# Two helices on a carrier domain: a minibinder design review

An isoleucine on a target helix sits at the centre of this site, with other nonpolar side chains beside it and acidic residues around the rim. The target is a carrier domain-containing protein from Lachnospiraceae bacterium, possibly just one domain of it, and the binder is a 79-residue minibinder. All structures and outcomes here are computed predictions, untested by experiment.

Target sequence: MRERIENILLDVRADIDFNEEKYLVSDGIFESIDIITLITELEDEFEVSIGTELIVADNFDSIDAIVELIEKLQTV

Starting binder: NNLSLSELEEIEEKIAYYQEKFRHVFRMQVKKKEAEAGVEMEEEEVEKLEEEALEELEKRLRRRLERRVRRRKRRRRRQ

The two are predicted to dock like this:
């Protein structure tokens, strides 16, 4: 699962080292268009629904946070 | 390579769906920047930036969604 998410992230922004960055949203590295583009790909790939209330920095600041969010959505 | 009417309708629905999420995220990001800078942006300026970004988002989403649908159709034909 992590590898699939990393591939999606690189497709959205190829210039970022997602294994090192921990504040993608908090530090403004991801713009609003990057966040929504990412969500489009995640919802389609993993067949989950990411409600607008879940679109917060704590869920999207790092690849580890994104993996945890997707895993949570798939188990419920 | 041509998309069916139902496939085109699905793409338009998804674009609208993600544009609504974008409006929410965009406004949250503006409020965050205003708090960090200690100044408020004019509402007309925010609306202009939002509409420009929504047009760019639509173009990016349309290309990605159409490409994905076409890729799935090609894989089915080969099996």
């Amino acid at each position: 699962m992590r590898e699939r998410i990393e591939n999606i992230l690189l497709d959205v922004r190829a210039d970022i080292d997602f294994n090192e960055e921990k504040y993608l949203v908090s530090d403004g590295i991801f713009e609003s268009i990057d966040i929504i583009t990412l969500i489009t790909e995640l919802e389609d790939e993993f067949e989950v629904s990411i409600g607008t209330e879940l679109i917060v920095a704590d869920n999207f600041d790092s690849i580890d946070a994104i993996v945890e969010l997707i895993e949570k959505l798939q188990t419920v | 390579n041509n998309l069916s009417l139902s496939e085109l309708e699905e793409i338009e629905e998804k674009i609208a769906y993600y544009q609504e999420k974008f409006r929410h995220v965009f406004r949250m990001q503006v409020k965050k920047k205003e708090a960090e800078a200690g100044v408020e942006m004019e509402e007309e300026e925010v609306e202009k930036l939002e509409e420009e970004a929504l047009e760019e988002l639509e173009k990016r989403l349309r290309r990605r969604l159409e490409r994905r649908v076409r890729r799935r159709k090609r894989r089915r034909r080969r099996q």

That isoleucine is Ile36. The binder surrounds it with Tyr18, Phe22 and Val25 from helix 1 and Leu57 from helix 2. Each design is made from the best design so far, and changes carry forward only when it ranks higher.

## The flanks of Ile36

E56R reverses the charge of binder Glu56, which lies against target Ile33. The ranking is essentially unchanged. Arginine only grazes Ile33, suggesting that neither this contact nor the charge matters much.

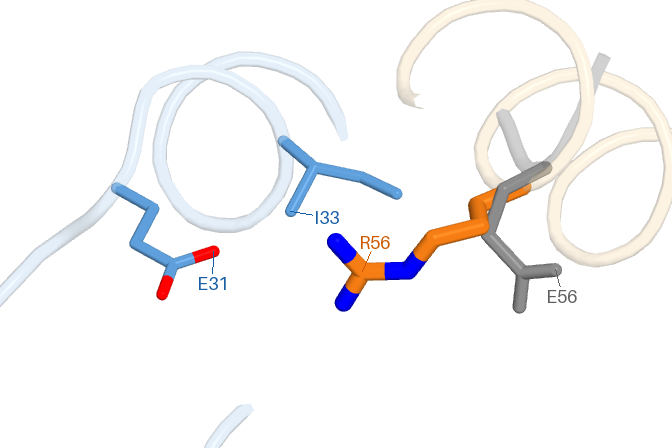
E56R near target Glu31 and Ile33, with the old side chain gray, the new one orange and target residues blue. Here and below, any dashes link polar atoms that lie close in one sampled model; only those that persist from model to model count as bonds in the text.

E50R/R64L changes binder Glu50, which makes no lasting target contact, and Arg64, which forms salt bridges with target Asp11 and Glu41, hydrogen-bonds to the Asp11 backbone and touches Thr37. The design ranks level with the start. Arg50 stays clear of the target, and Leu64 just brushes Thr37 and Glu41. The salt bridges may be worth little because water competes for exposed charges.

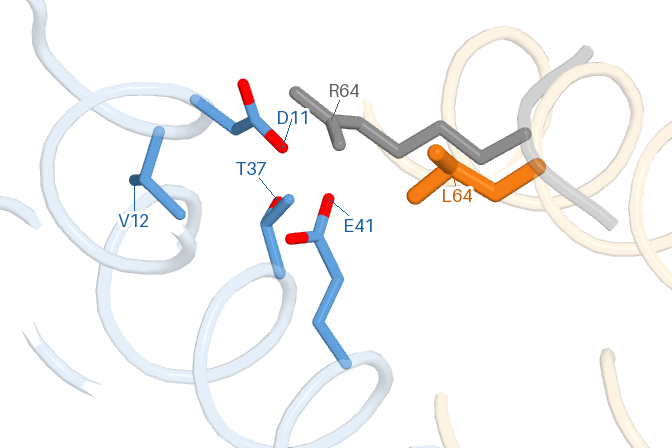
R64L with target Asp11, Val12, Thr37 and Glu41.

F26I replaces binder Phe26, whose ring rests on target Ser32. The predicted effect is negative. Isoleucine hardly reaches Ser32, and binder Phe22 and Glu56 lose target Ile33. Binder Tyr17 and Lys21 gain contacts around target Glu43, but these apparently cannot replace the packing that the larger ring supports.

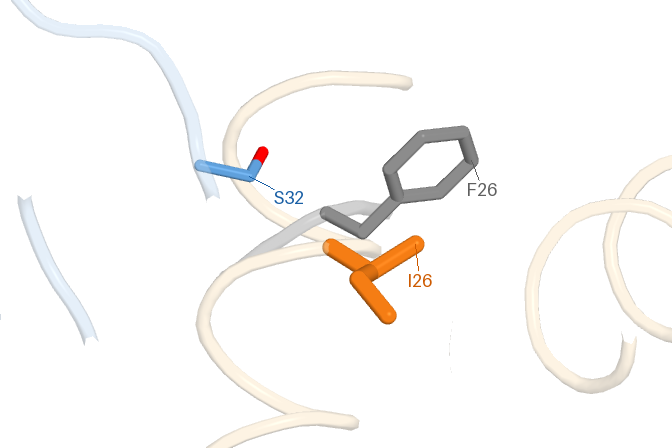
F26I beside target Ser32.

E56M puts methionine where binder Glu56 meets target Ile33. The ranking holds steady. Although a nonpolar chain could suit isoleucine, this one only skims it.

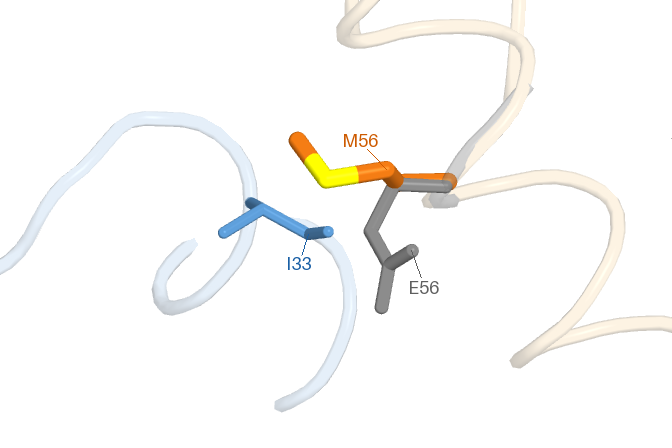
E56M beside target Ile33.

K21W/R64P replaces binder Lys21, which hydrogen-bonds to the backbone of target Ile50 and touches Ile55, along with the salt-bridging Arg64. This design ranks far lower. It cannot be placed reliably on the target, so its contacts are unknown. Since leucine is tolerated at 64, losing arginine is an unlikely cause. Proline may disrupt helix 2, tryptophan may crowd the interface, or both.

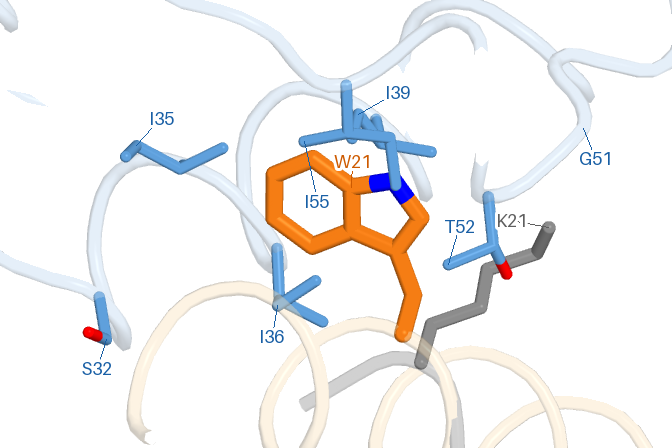
K21W laid onto the earlier design's pose, with target Ser32, Ile35, Ile36, Ile39, Gly51, Thr52 and Ile55.

## The amino terminus and the face of helix 1

N1S changes binder Asn1, a loop residue with no stable hold on the target. The design ranks higher and becomes the best design so far, so Ser1 carries forward. Serine makes no lasting contact either, and the interface does not explain the gain.

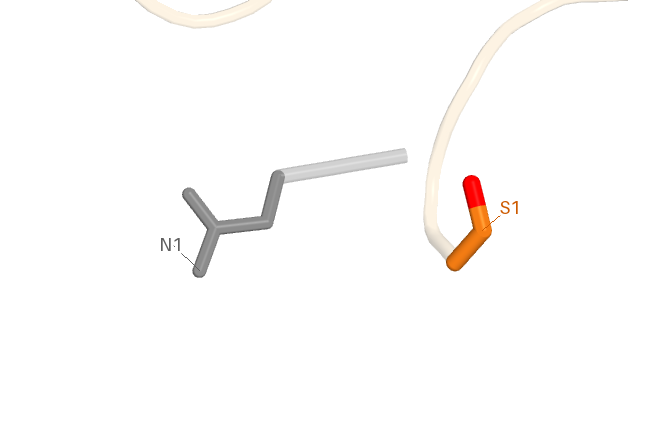
N1S, with the old binder laid onto the new pose and no target residue close enough to draw.

Y18W/K32Q alters binder Tyr18, which lies across target Ile36, Thr40 and Glu43 and hydrogen-bonds to Glu43, and Lys32, which bonds to the backbone of target Val25 and Ser26. The result is expected to be a much weaker binder. Tryptophan keeps the packing and adds target Ile39, but both it and binder Tyr17 lack the Glu43 hydrogen bond. Gln32 scarcely reaches the lysine's partners. Losing polar anchors at both ends of the site is a plausible cause, though neither change is isolated.

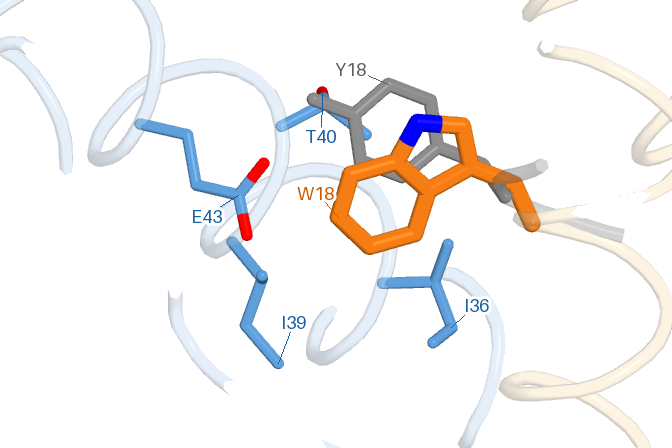
Y18W with target Ile36, Ile39, Thr40 and Glu43.

F22Y/H24G adds a hydroxyl to binder Phe22, seated against target Ser32, Ile33 and Ile36, and removes the side chain of His24, which touches target Thr52. The predicted effect is strongly negative. Tyrosine keeps the same neighbours, while glycine loses Thr52, and other contacts slip, including the bond from binder Lys32 to target Ser26. The hydroxyl may be costly to bury, and glycine may loosen helix 1; their shares cannot be separated.

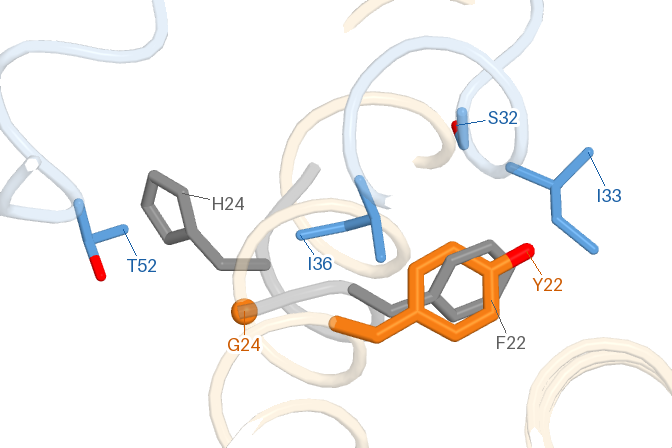
F22Y/H24G with target Ser32, Ile33, Ile36 and Thr52.

V25E/L57T makes two central binder residues polar. Val25 touches target Ser32, Ile35, Ile36 and Ile55, and Leu57 touches Ile33 and Ile36. The design ranks much lower. Glu25 gains a hydrogen bond to Ser32 but leaves Ile55, and neither new residue reaches Ile36. Together the changes probably strip the nonpolar cover from the centre of the site.

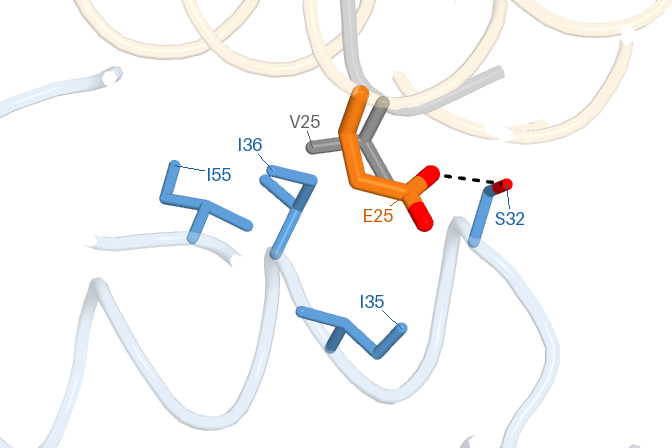
V25E among target Ser32, Ile35, Ile36 and Ile55.

E7D shortens binder Glu7, which lies outside the interface. The predicted effect is negligible. Aspartate keeps the charge and likewise finds no target partner.

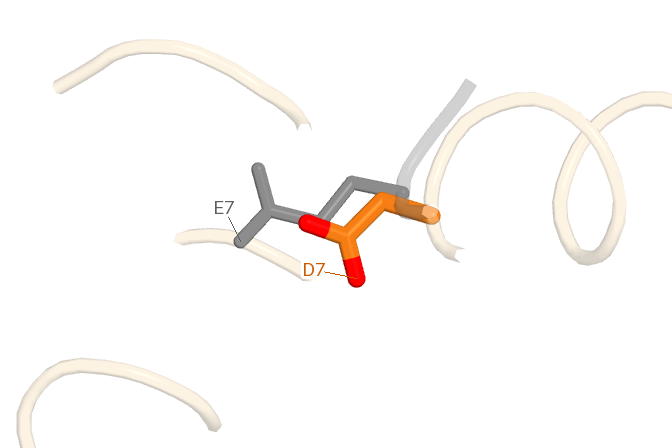
E7D, with no target residue near enough to show.

## The acidic rim and the surface around Ser32

M28E/R64L changes binder Met28, in glancing contact with target Ile55, and Arg64, paired with target Asp11 and Glu41. The design ranks alongside the best design so far. Glu28 has no lasting contact, and Leu64 leans on Glu41, again suggesting that these salt bridges are dispensable.

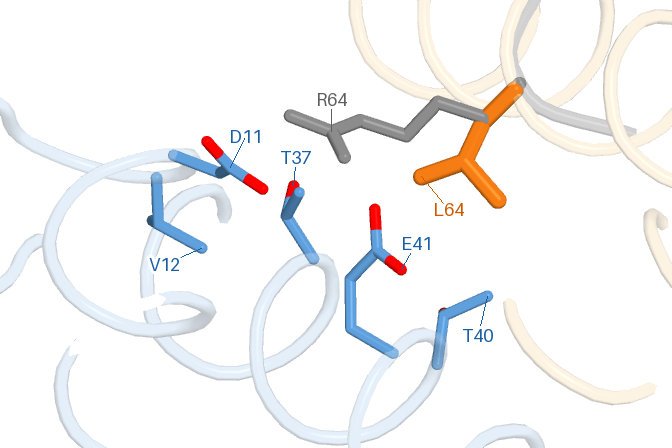
R64L with target Asp11, Val12, Thr37, Thr40 and Glu41.

Q29V removes the amide of binder Gln29, which hydrogen-bonds to target Ser32 and to the backbone of Phe30 and Ser32. No clear shift in rank follows. Valine still touches Ser32, and new contacts, including a salt bridge from binder Lys21 to target Glu43, may offset the lost bonds.

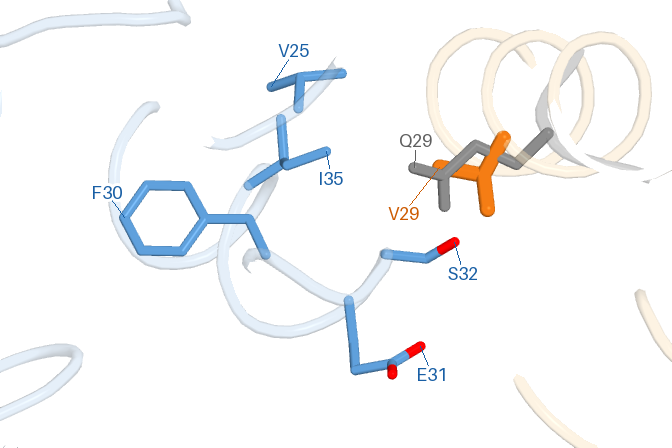
Q29V with target Val25, Phe30, Glu31, Ser32 and Ile35.

R64I/R68I replaces binder Arg64, which bridges to target Asp11 and Glu41, and Arg68, which bridges to Glu41 and Asp44. This design is expected to be a stronger binder, and both changes join Ser1 in the best design so far. Ile64 rests against Glu41 and Ile68 against Asp44, while binder Arg67 takes over the salt bridges to Asp11 and Glu41. Thinning a crowded run of arginines may reduce repulsion within helix 2 while leaving the acids a partner. The gain belongs to the pair, as neither isoleucine is tried alone.

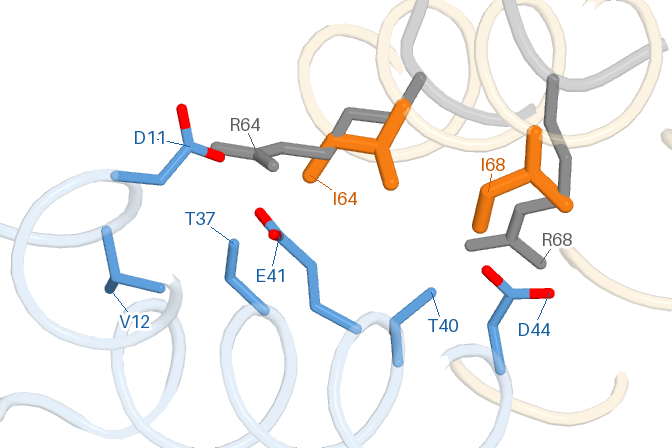
R64I/R68I with target Asp11, Val12, Thr37, Thr40, Glu41 and Asp44.

F22Q exchanges the ring of binder Phe22, on target Ser32, Ile33 and Ile36, for an amide. The design ranks lower. Glutamine keeps Ile36 and hydrogen-bonds to Ser32, but loses Ile33, and binder Gln29 gives up its own bond to the Ser32 side chain. A polar contact seems a poor trade for a ring covering the isoleucines.

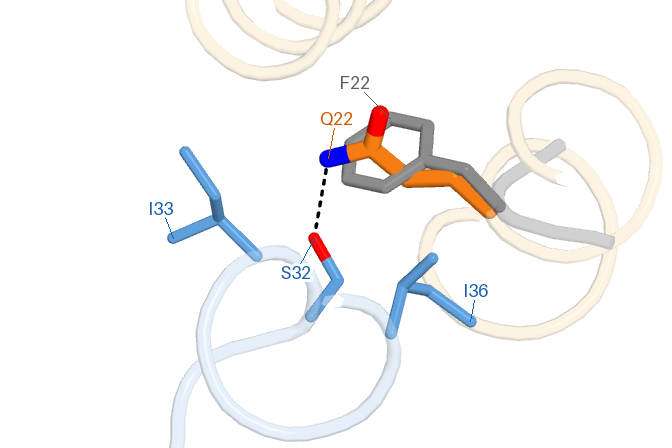
F22Q against target Ser32, Ile33 and Ile36.

## Helix 2 along the target helix

I64L moves the branch point of binder Ile64, which touches target Glu41. The predicted effect is neutral, so isoleucine stays. Leucine also reaches target Thr40, while binder Arg60 loses a salt bridge to target Asp34. The exact shape at 64 appears unimportant.

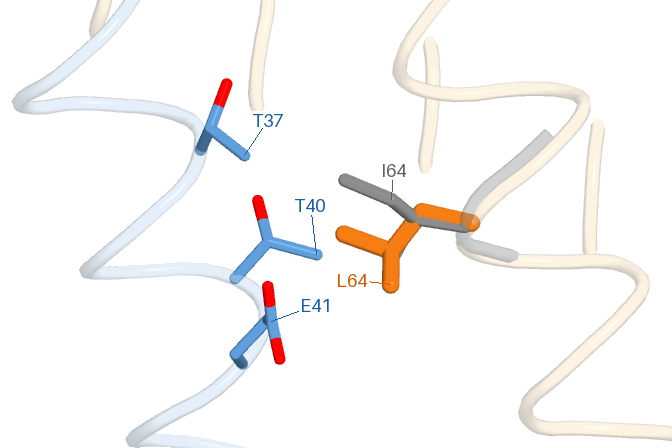
I64L with target Thr37, Thr40 and Glu41.

E56R is made again, now alongside Ser1, Ile64 and Ile68, with binder Glu56 still against target Ile33. Once more the ranking hardly moves. Arginine makes only faint contact with Ile33, consistent with a tolerant edge position.

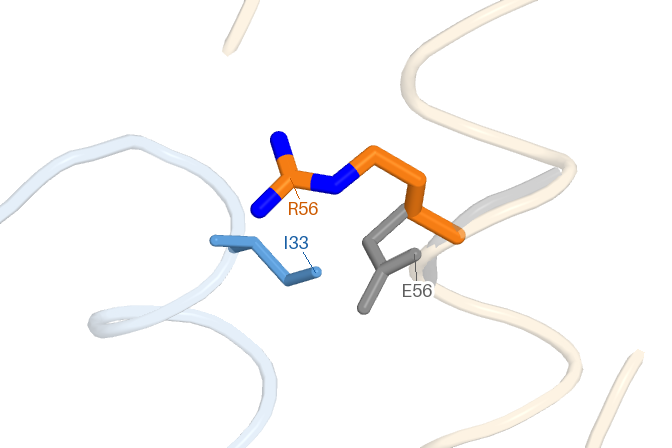
E56R next to target Ile33.

R60N shortens binder Arg60, which lies along target Ile33 and forms a salt bridge with Asp34. A weaker binder is expected. Asparagine loses the salt bridge and most of the Ile33 contact. Arginine probably suits this spot because its long stem covers a nonpolar residue while its tip reaches an acid.

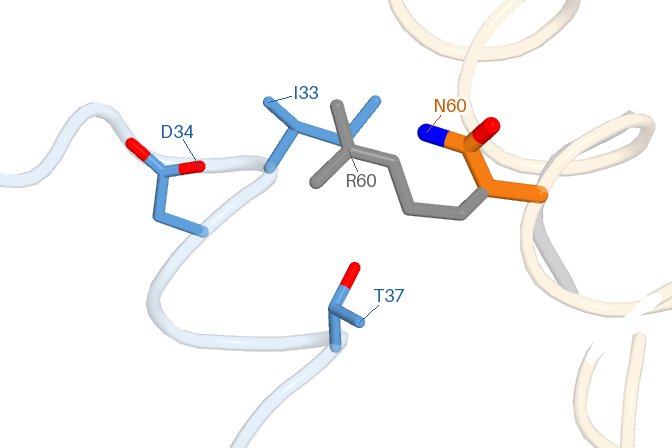
R60N with target Ile33, Asp34 and Thr37.

## The whole interface

The best design overall is N1S/R64I/R68I. It ranks higher than the start, and its interface is predicted with confidence.

Final binder: SNLSLSELEEIEEKIAYYQEKFRHVFRMQVKKKEAEAGVEMEEEEVEKLEEEALEELEKRLRRILERIVRRRKRRRRRQ

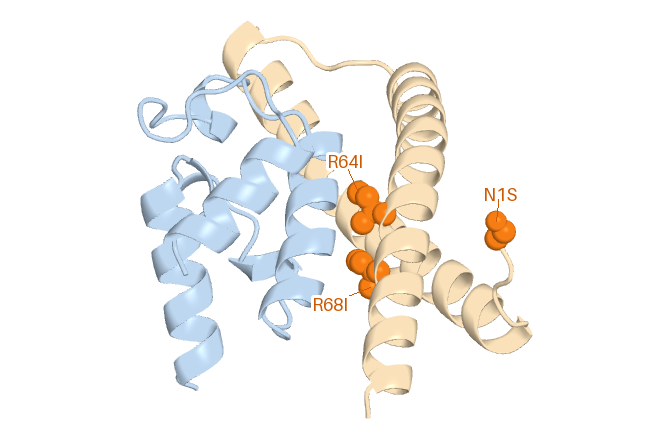
The final complex, with the target pale blue, the binder pale orange and the side chains that differ from the start as orange spheres.

The predictions favor a nonpolar cover over target Ser32, Ile33 and Ile36. Single changes support phenylalanine at binder positions 22 and 26, and a paired change supports aliphatic residues at 25 and 57. They also favor a long, positive side chain at binder position 60, spanning target Ile33 and Asp34. Binder Tyr18, Lys21, His24 and Lys32 look worth keeping for their contacts with target Glu43, Ile50, Thr52 and Ser26 respectively, though each is changed only in a pair.

Along the acidic rim, the preferred arrangement is isoleucine at binder positions 64 and 68, with Arg67 and Arg71 supplying the salt bridges. Ser1 is favored for no visible reason, and binder positions 7, 28, 29, 50 and 56 tolerate the changes tried. The predictions argue against smaller or polar residues in the central patch, even ones that gain a hydrogen bond, and, less certainly, against proline or glycine within the contacting helices.